# Redesigning a nanobody against a MoaD/ThiS family protein

The target is a MoaD/ThiS family protein from the Asgard group.

Target sequence: MLIRFKSFGPLRRLLTTSELTLEMPEDATVNDVIHTIIESSGSDARQLLYDSGKFSGNFIVLVNKTDVDRLDGLNTRLSPGDQVIVLPHVQGG

Starting nanobody, numbered sequentially along its chain: QVQLVESGGGLVQAGGSLRLSCAASRRTESRSSMAWFRQAPGKEREFVAKIYWSDGETTYGDSVKGRFTISRDKGKNTVYLQMDSLKPEDTAVYYCAALVFSPGGGRITVSTYWGQGTQVTVSS

Co-folded model of the target and the binder:
Amino acid sequence: MLIRFKSFGPLRRLLTTSELTLEMPEDATVNDVIHTIIESSGSDARQLLYDSGKFSGNFIVLVNKTDVDRLDGLNTRLSPGDQVIVLPHVQGG
Amino acid sequence: QVQLVESGGGLVQAGGSLRLSCAASRRTESRSSMAWFRQAPGKEREFVAKIYWSDGETTYGDSVKGRFTISRDKGKNTVYLQMDSLKPEDTAVYYCAALVFSPGGGRITVSTYWGQGTQVTVSS
Repeated sequence: MLIRFKSFGPLRRLLTTSELTLEMPEDATVNDVIHTIIESSGSDARQLLYDSGKFSGNFIVLVNKTDVDRLDGLNTRLSPGDQVIVLPHVQGG
Repeated sequence: QVQLVESGGGLVQAGGSLRLSCAASRRTESRSSMAWFRQAPGKEREFVAKIYWSDGETTYGDSVKGRFTISRDKGKNTVYLQMDSLKPEDTAVYYCAALVFSPGGGRITVSTYWGQGTQVTVSS
């Protein structure tokens, strides 16, 4: 299935492209997309997205404009044509 | 092409333990995760456990959480499933799977490779 990935802020600057198309197996999750991006981009992406072994609270992850925290978190299953967005969490600055 | 070989299946009494292994044929493939699935006769294949290869982050299916532990040994290119407090409903063929990505400019393709399966039978 085809998944669109888009990034903003620090992650966008770190990646060579701000948008990617991923061809994922059926039943793939958001976390599968995140880890595929990390493995293809190197340790700097991991250090940006993870804090002390946990996905950083400085980022919001959306699936089709819905925050995954309102779904199954990073284990949210994807459907064909879904868009995954990673953007900075706005905390007053 | 990745080849996966499962081992460690067998017959065990309820409450017992069993450890499955899955060795991958290549160390250099771009692998994002490895997983265990299971399928009992007449049922759909069920997710059991997943481990992300580089950082070791794990996820478990609800029916096995707290009883099963997935781990990996990167040096042996092997993933393990430690199964404790086994129940008759854990009886199934257990399959190893690997998610492998092919990097490209604006496109990444992820493929799933499957092992042949190993039978686990839990008697009451």

All structures here are predicted, and each binding outcome is computed from them rather than measured.

## Trial 1: Gly105Phe + Ile108His + Thr112Leu

All three changes lie in the binder's CDR3. Gly105 grazes target Leu20, and Thr112 grazes Pro25. Ile108 rests against target Leu20, Leu22 and Thr36, while its backbone hydrogen-bonds to Thr21 and Glu23.

Predicted binding is far weaker, and the changes are dropped. No reliable pose emerges. Polar histidine may suit the leucine-rich patch poorly, but its effect is not isolated.

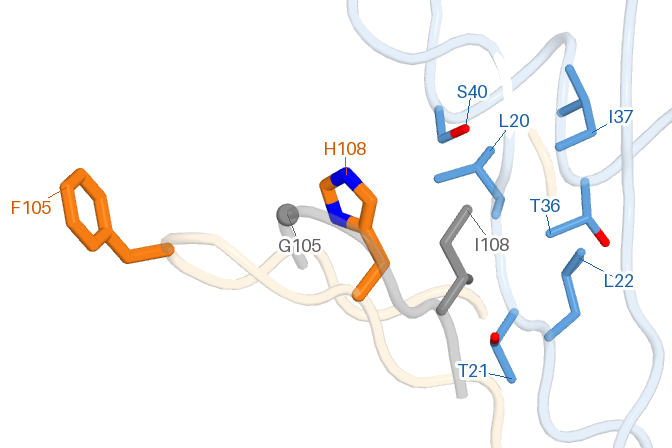
Ile108His and Gly105Phe overlaid on the earlier pose near target Leu20, Leu22 and Thr36, with old side chains gray, new ones orange and target residues blue. The close-ups each come from a single predicted structure, whose polar contacts are dashed; the description keeps to bonds found in a majority of the models.

## Trial 2: Thr112Arg

Here Thr112, with its slight contact with target Pro25, changes alone.

The modelled interface improves, and this becomes the best design so far. Arginine lies against Pro25 and forms a salt bridge with target Asp27. Its length and positive charge probably reach a partner that threonine cannot.

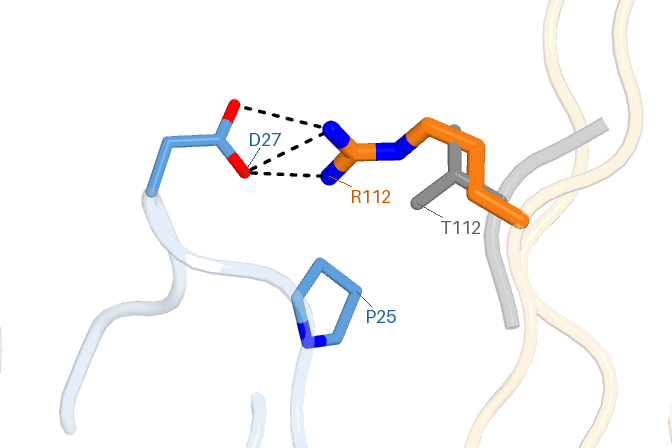
Thr112Arg beside target Pro25 and Asp27.

## Trial 3: Tyr52Trp + Leu99Tyr

Tyr52, in CDR2, sits against Asn31, Asp32 and His35 of the target's helix and hydrogen-bonds to Asp32. Leu99, in CDR3, brushes target Pro25 and Asp32.

The variant is predicted to bind far worse and is discarded. Tyr99 hydrogen-bonds to target Asp27, while Trp52 stays against the helix without tyrosine's hydrogen bonds. Binder Glu57 loses its bond to Asn31, and Phe101 leaves Thr36, suggesting that the added bulk disturbs neighbors.

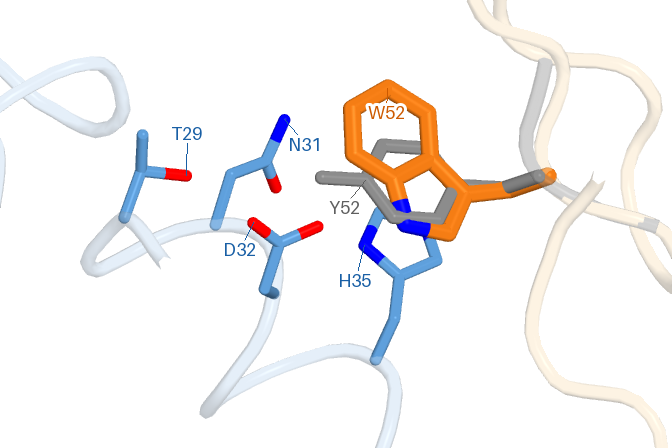
Tyr52Trp beside target Asn31, Asp32 and His35.

## Trial 4: Tyr52Ser + Gly105Arg + Gly106Asp

Tyr52 changes together with two CDR3 glycines. Gly105 has no lasting target contact, and Gly106 pairs its backbone with target Thr21.

The modelled interface deteriorates sharply, so none is kept. The pose shifts: Ser52 hydrogen-bonds to target Glu39, and binder Asp55 and Glu57 lose their bonds to His35 and Asn31. Asp106 retains the backbone pairing, and Arg105 only skims the target. Losing the ring may unseat CDR2, though the glycine replacements could contribute.

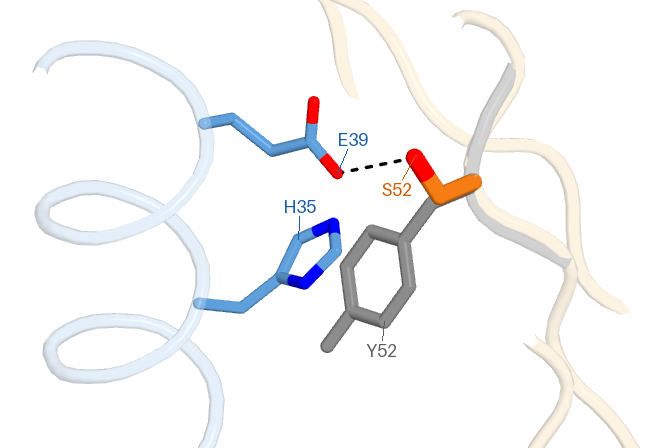
Tyr52Ser near target His35 and Glu39, with the old binder overlaid on the new pose.

## Trial 5: Ser32Leu + Arg107Ile + Ser111Thr

Binder Ser32, in CDR1, lightly touches target Thr36 and Glu39. In CDR3, Arg107 contacts target Thr21 and forms a salt bridge with Glu23, while Ser111 has no persistent partner.

This combination is expected to be a stronger binder and is carried forward. Leu32 settles against target Asp32 and His35, Ile107 keeps the Thr21 contact without the salt bridge, and Thr111 remains unengaged. Binder Arg112 trades Asp27 for the backbone of target Glu26, while the Gly106 pairing and Ile108's contact with Leu22 lapse. Leucine's coverage of the helix may outweigh these losses, but the credit belongs to the set.

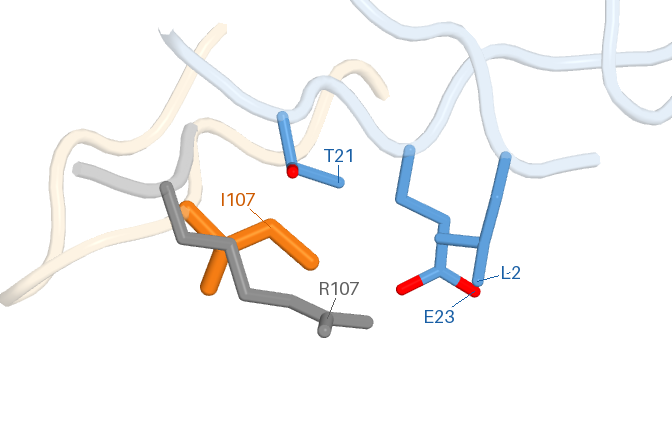
Arg107Ile beside target Leu2, Thr21 and Glu23.

## Trial 6: Leu32Ile + Tyr52Trp

Both binder residues lean on target His35, and Tyr52 also hydrogen-bonds to Asp32.

The pair is predicted to be damaging and is rejected. Ile32 contacts His35 and Thr36, and Trp52 again lacks the bonds to Asp32. Binder Asp55 and Glu57 lose their hydrogen bonds to the helix. The resemblance to trial 3 suggests that tryptophan crowds this polar network.

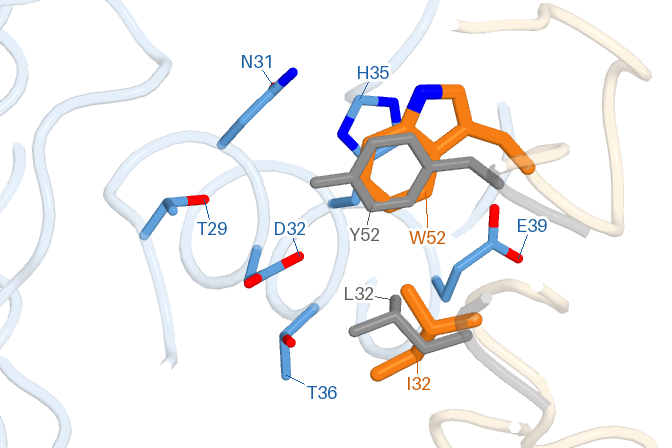
Tyr52Trp and Leu32Ile near target Asn31, Asp32, His35 and Thr36.

## Trial 7: Tyr52Phe

This change removes only the hydroxyl with which binder Tyr52 bonds to target Asp32.

Predicted binding is about the same, and tyrosine stays. Phenylalanine covers Asn31, Asp32 and His35 without hydrogen bonds, so the ring's fit seems to matter more than the hydroxyl. Binder Arg112 returns to Asp27, a switch that recurs in several later variants.

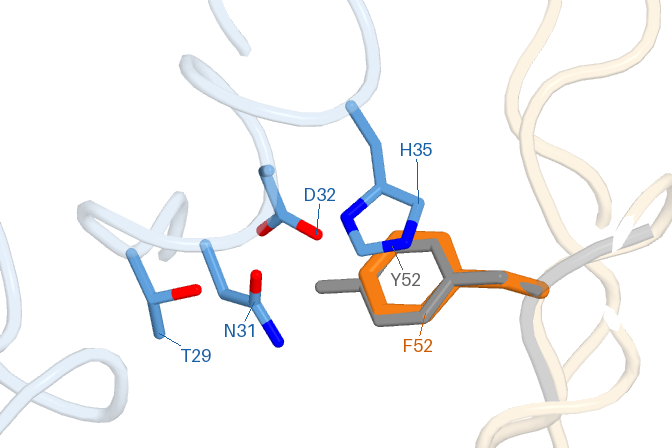
Tyr52Phe against target Asn31, Asp32 and His35.

## Trial 8: Asp55Gln

Asp55, in CDR2, hydrogen-bonds to target His35 and forms a salt bridge with Arg46.

The change is predicted to be tolerated but is not adopted. Neutral glutamine touches both residues without either bond. Polar pairs compete with water, which may explain why losing them costs so little.

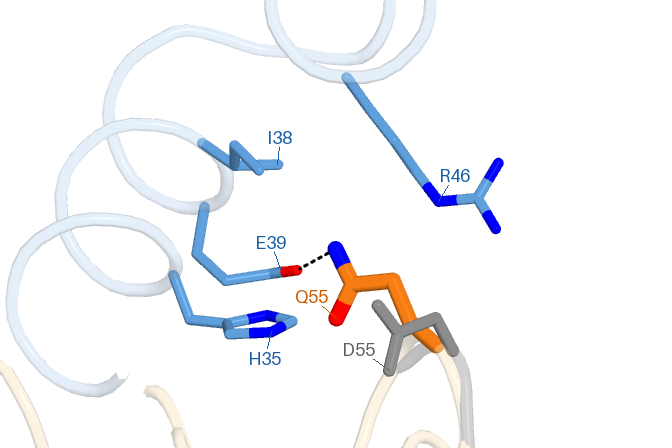
Asp55Gln near target His35 and Arg46.

## Trial 9: Phe101Leu

Phe101, in CDR3, lies against target Glu39 and Ser40.

The modelled interface holds steady, and the best design so far stands. Leucine keeps the Glu39 contact, while binder Leu32 gains Glu39 and Ile108 regains Leu22. An aromatic ring appears dispensable here.

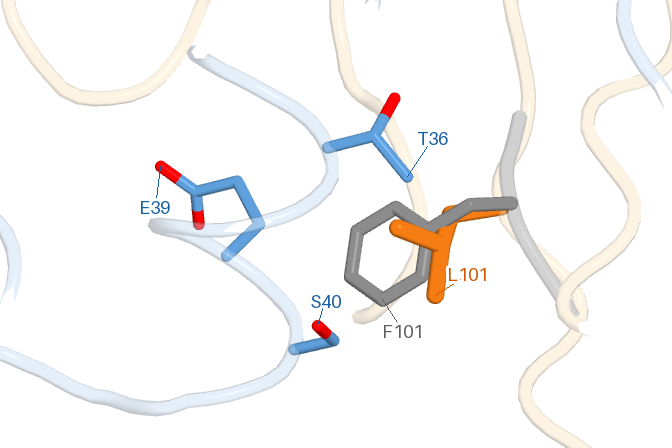
Phe101Leu near target Thr36, Glu39 and Ser40.

## Trial 10: Thr109Tyr

Thr109, in CDR3, rests on target Glu23.

The variant is predicted to bind about as well, and threonine is retained. Tyrosine contacts the same glutamate and finds no new partner, so its extra bulk probably faces solvent.

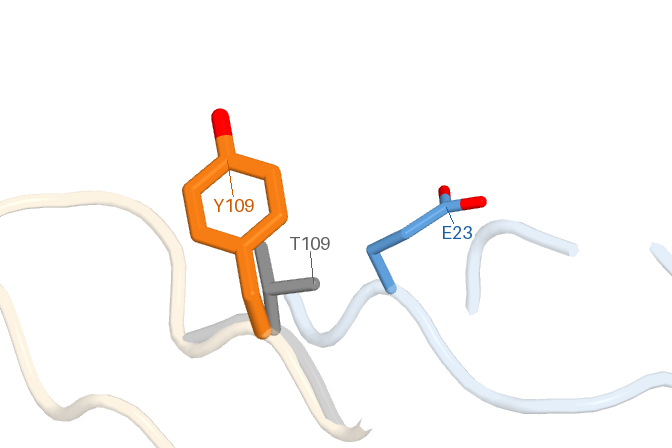
Thr109Tyr beside target Glu23.

## Trial 11: Phe101Gly + Ile107Tyr + Arg112Phe

These CDR3 residues contact separate parts of the target: Phe101 meets Glu39 and Ser40, Ile107 meets Thr21, and Arg112 meets Pro25 and the Glu26 backbone.

A much weaker binder is expected, and the set is dropped. Tyr107 spreads across target Leu2, Thr21 and Glu23, hydrogen-bonding to the last. However, Gly101 loses hold of the helix, and Phe112 keeps only Pro25. Those losses plausibly outweigh the gain.

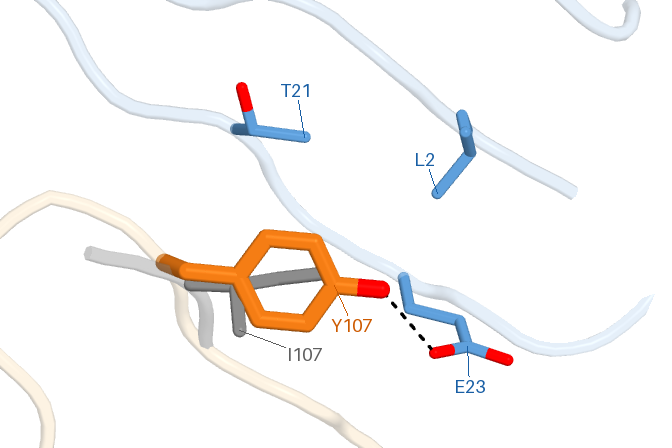
Ile107Tyr against target Leu2, Thr21 and Glu23.

## Trial 12: Ser54Pro + Ile107Phe

Ser54, in CDR2, hydrogen-bonds to target Glu39 and Arg46, while Ile107 touches Thr21.

Predicted binding is essentially unchanged, and neither is kept. Pro54 touches Glu39 without serine's bonds, and binder Asp55 loses its bond to His35. Phe107 covers target Leu2, Thr21 and Glu23, and the Gly106 pairing returns. Gains in CDR3 may offset losses in CDR2.

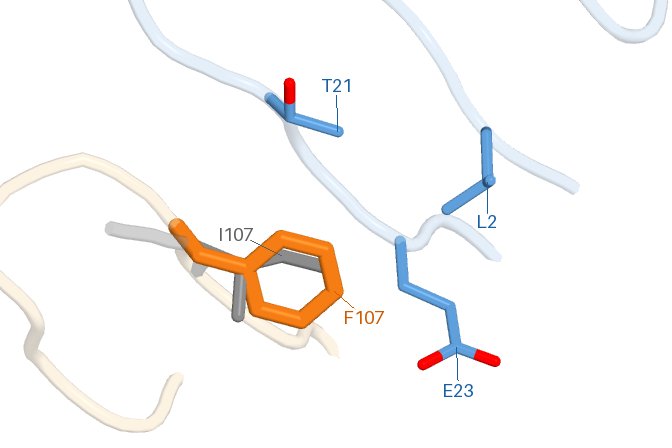
Ile107Phe against target Leu2, Thr21 and Glu23.

## Trial 13: Leu32Arg + Asp55Ser + Ile108Leu

Binder Leu32 contacts target Asp32 and His35, Asp55 bonds to His35 and Arg46, and Ile108 pairs its backbone with Thr21 and Glu23.

Together the changes are predicted to be highly damaging, and they are discarded. Leu108 preserves the pairing and touches target Leu22, Thr36 and Ser40. Arg32 finds no stable partner, and Ser55 only grazes His35 and Arg46. Reduced coverage around His35 is a plausible cause.

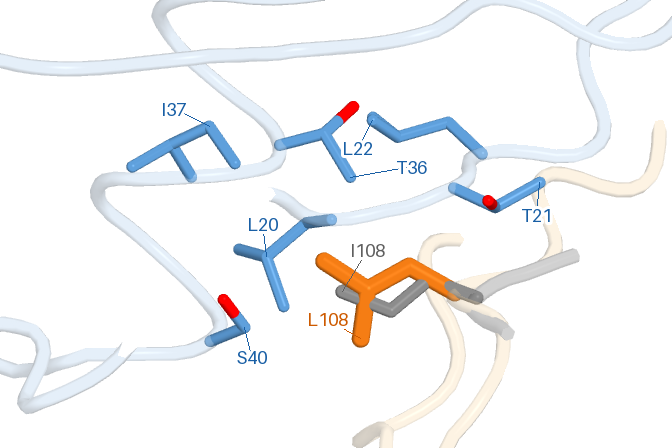
Ile108Leu among target Leu22, Thr36 and Ser40.

## Trial 14: Tyr52Asn

A small amide replaces the binder's tyrosine, which covers target Asn31 and His35 and bonds to Asp32.

The variant is predicted to bind much worse, so tyrosine remains. Asparagine hydrogen-bonds to Asn31 and His35, but the bonds to Asp32 disappear, as does binder Asp55's bond to His35. Alongside trial 7, this suggests that new hydrogen bonds cannot replace a well-fitted ring.

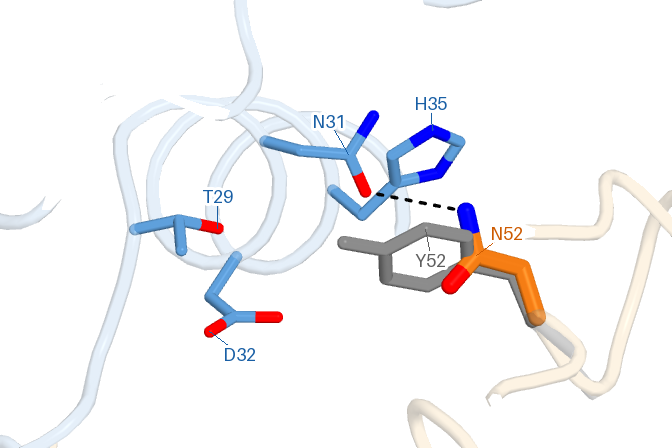
Tyr52Asn near target Asn31, Asp32 and His35.

## Trial 15: Leu32Ser + Thr111Ser + Arg112Thr

Three binder positions revert to their starting residues. Leu32 contacts target Asp32 and His35, Thr111 has no regular partner, and Arg112 engages Pro25 and Glu26.

The modelled interface deteriorates greatly, and the reversions are rejected. Ser32 and Thr112 merely brush the target, and Ser111 stays unengaged. The longer side chains at 32 and 112 probably supply useful contact, consistent with trials 2 and 5.

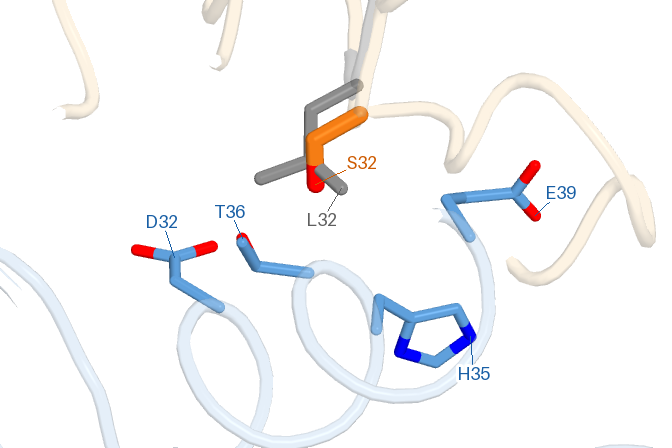
Leu32Ser near target Asp32, His35 and Thr36.

## Trial 16: Leu32Ile + Phe101Leu + Thr109His

Binder Leu32 touches target Asp32 and His35, Phe101 touches Glu39 and Ser40, and Thr109 touches Glu23.

The set is predicted to be tolerated, leaving the best design so far in place. Ile32 contacts His35 and Thr36, Leu101 keeps phenylalanine's partners, and His109 adds a hydrogen bond to Glu23. Isoleucine's acceptance here points toward tryptophan as the likelier problem in trial 6.

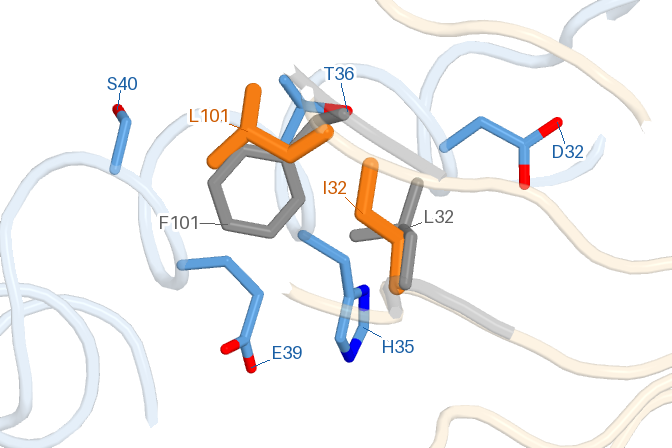
Leu32Ile and Phe101Leu near target His35, Thr36, Glu39 and Ser40.

## Trial 17: Leu99Asp + Phe101Tyr

Binder Leu99 skims target Pro25 and Asp32, while Phe101 lies against Glu39 and Ser40.

Predicted binding is stronger, and both changes enter the best design so far. Tyr101 keeps the ring's contacts and adds a hydrogen bond to the Glu39 backbone, whereas Asp99 only grazes Pro25. Binder Ile108 regains Leu22, and Arg112 returns to Asp27. The new hydroxyl is a plausible explanation, although neither change is tested alone.

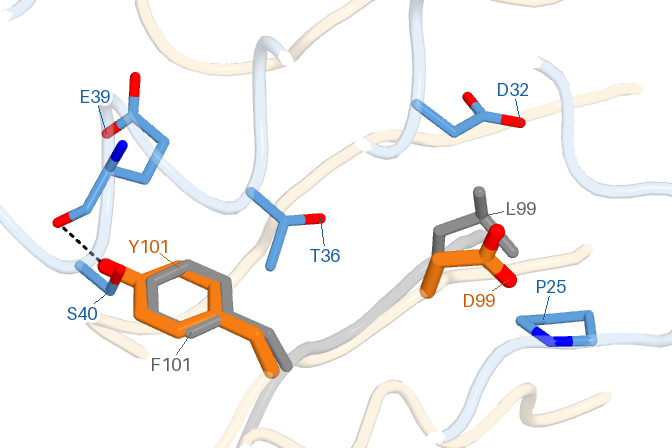
Phe101Tyr and Leu99Asp near target Pro25, Glu39 and Ser40.

## Trial 18: Leu32Tyr

Binder Leu32 now rests against target His35.

The change is predicted to be damaging, and leucine is kept. Tyr32 makes no sustained target contact, and binder Tyr52 loses its bond to the backbone of target Asp32. The rigid ring may not fit where leucine does.

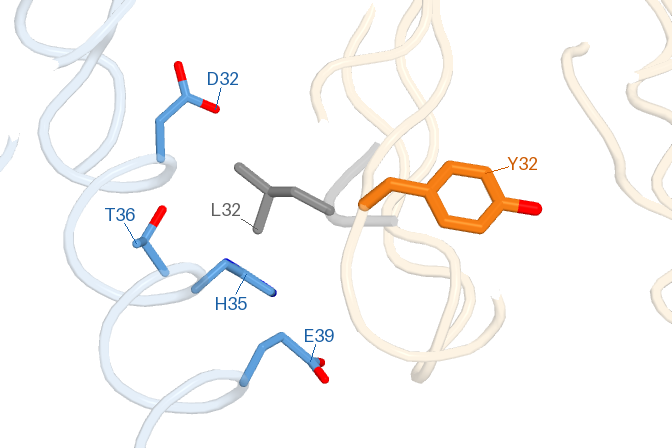
Leu32Tyr near target Asp32, His35 and Thr36.

## What this target wants from a binder

The best design overall comes from trial 17 and carries Ser32Leu + Leu99Asp + Phe101Tyr + Arg107Ile + Ser111Thr + Thr112Arg. It is predicted to bind far better than the starting nanobody, with a confidently modelled interface.

Final sequence: QVQLVESGGGLVQAGGSLRLSCAASRRTESRLSMAWFRQAPGKEREFVAKIYWSDGETTYGDSVKGRFTISRDKGKNTVYLQMDSLKPEDTAVYYCAADVYSPGGGIITVTRYWGQGTQVTVSS

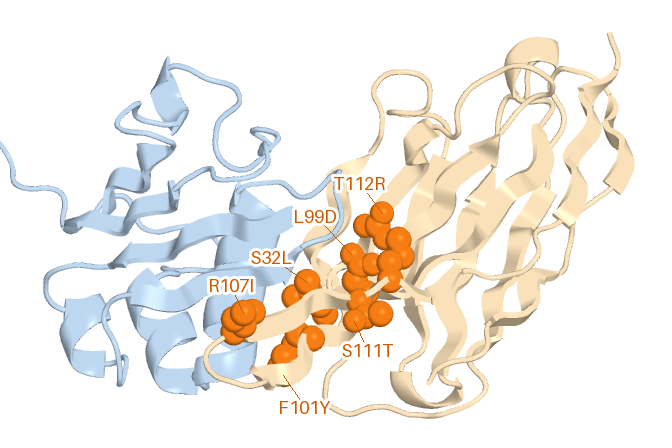
The final complex, with the target pale blue, the binder pale orange and side chains that differ from the start as orange spheres.

Against the target's helix, the predictions favor tyrosine or phenylalanine at binder position 52 and leucine or isoleucine at 32. Around them, binder Lys50 pairs with target Asp32, and Ser54, Asp55 and Glu57 form a polar network that tolerates some replacement. Position 101 accepts leucine or phenylalanine, while tyrosine, introduced with Asp99, also bonds to the target's Glu39 backbone.

Along the target's strand, the favored design pairs the backbones of binder Ile108 and Val110 with Thr21 and Glu23, and sets their nonpolar side chains against Leu22, Met24 and Pro25. Arginine is favored at 112, within reach of target Asp27. Positions 107 and 109 appear permissive.

The predictions argue against asparagine at 52 and tyrosine at 32. On the less direct evidence of combined changes, they also disfavor tryptophan or serine at 52, arginine or serine at 32, glycine at 101, histidine at 108 and uncharged residues at 112.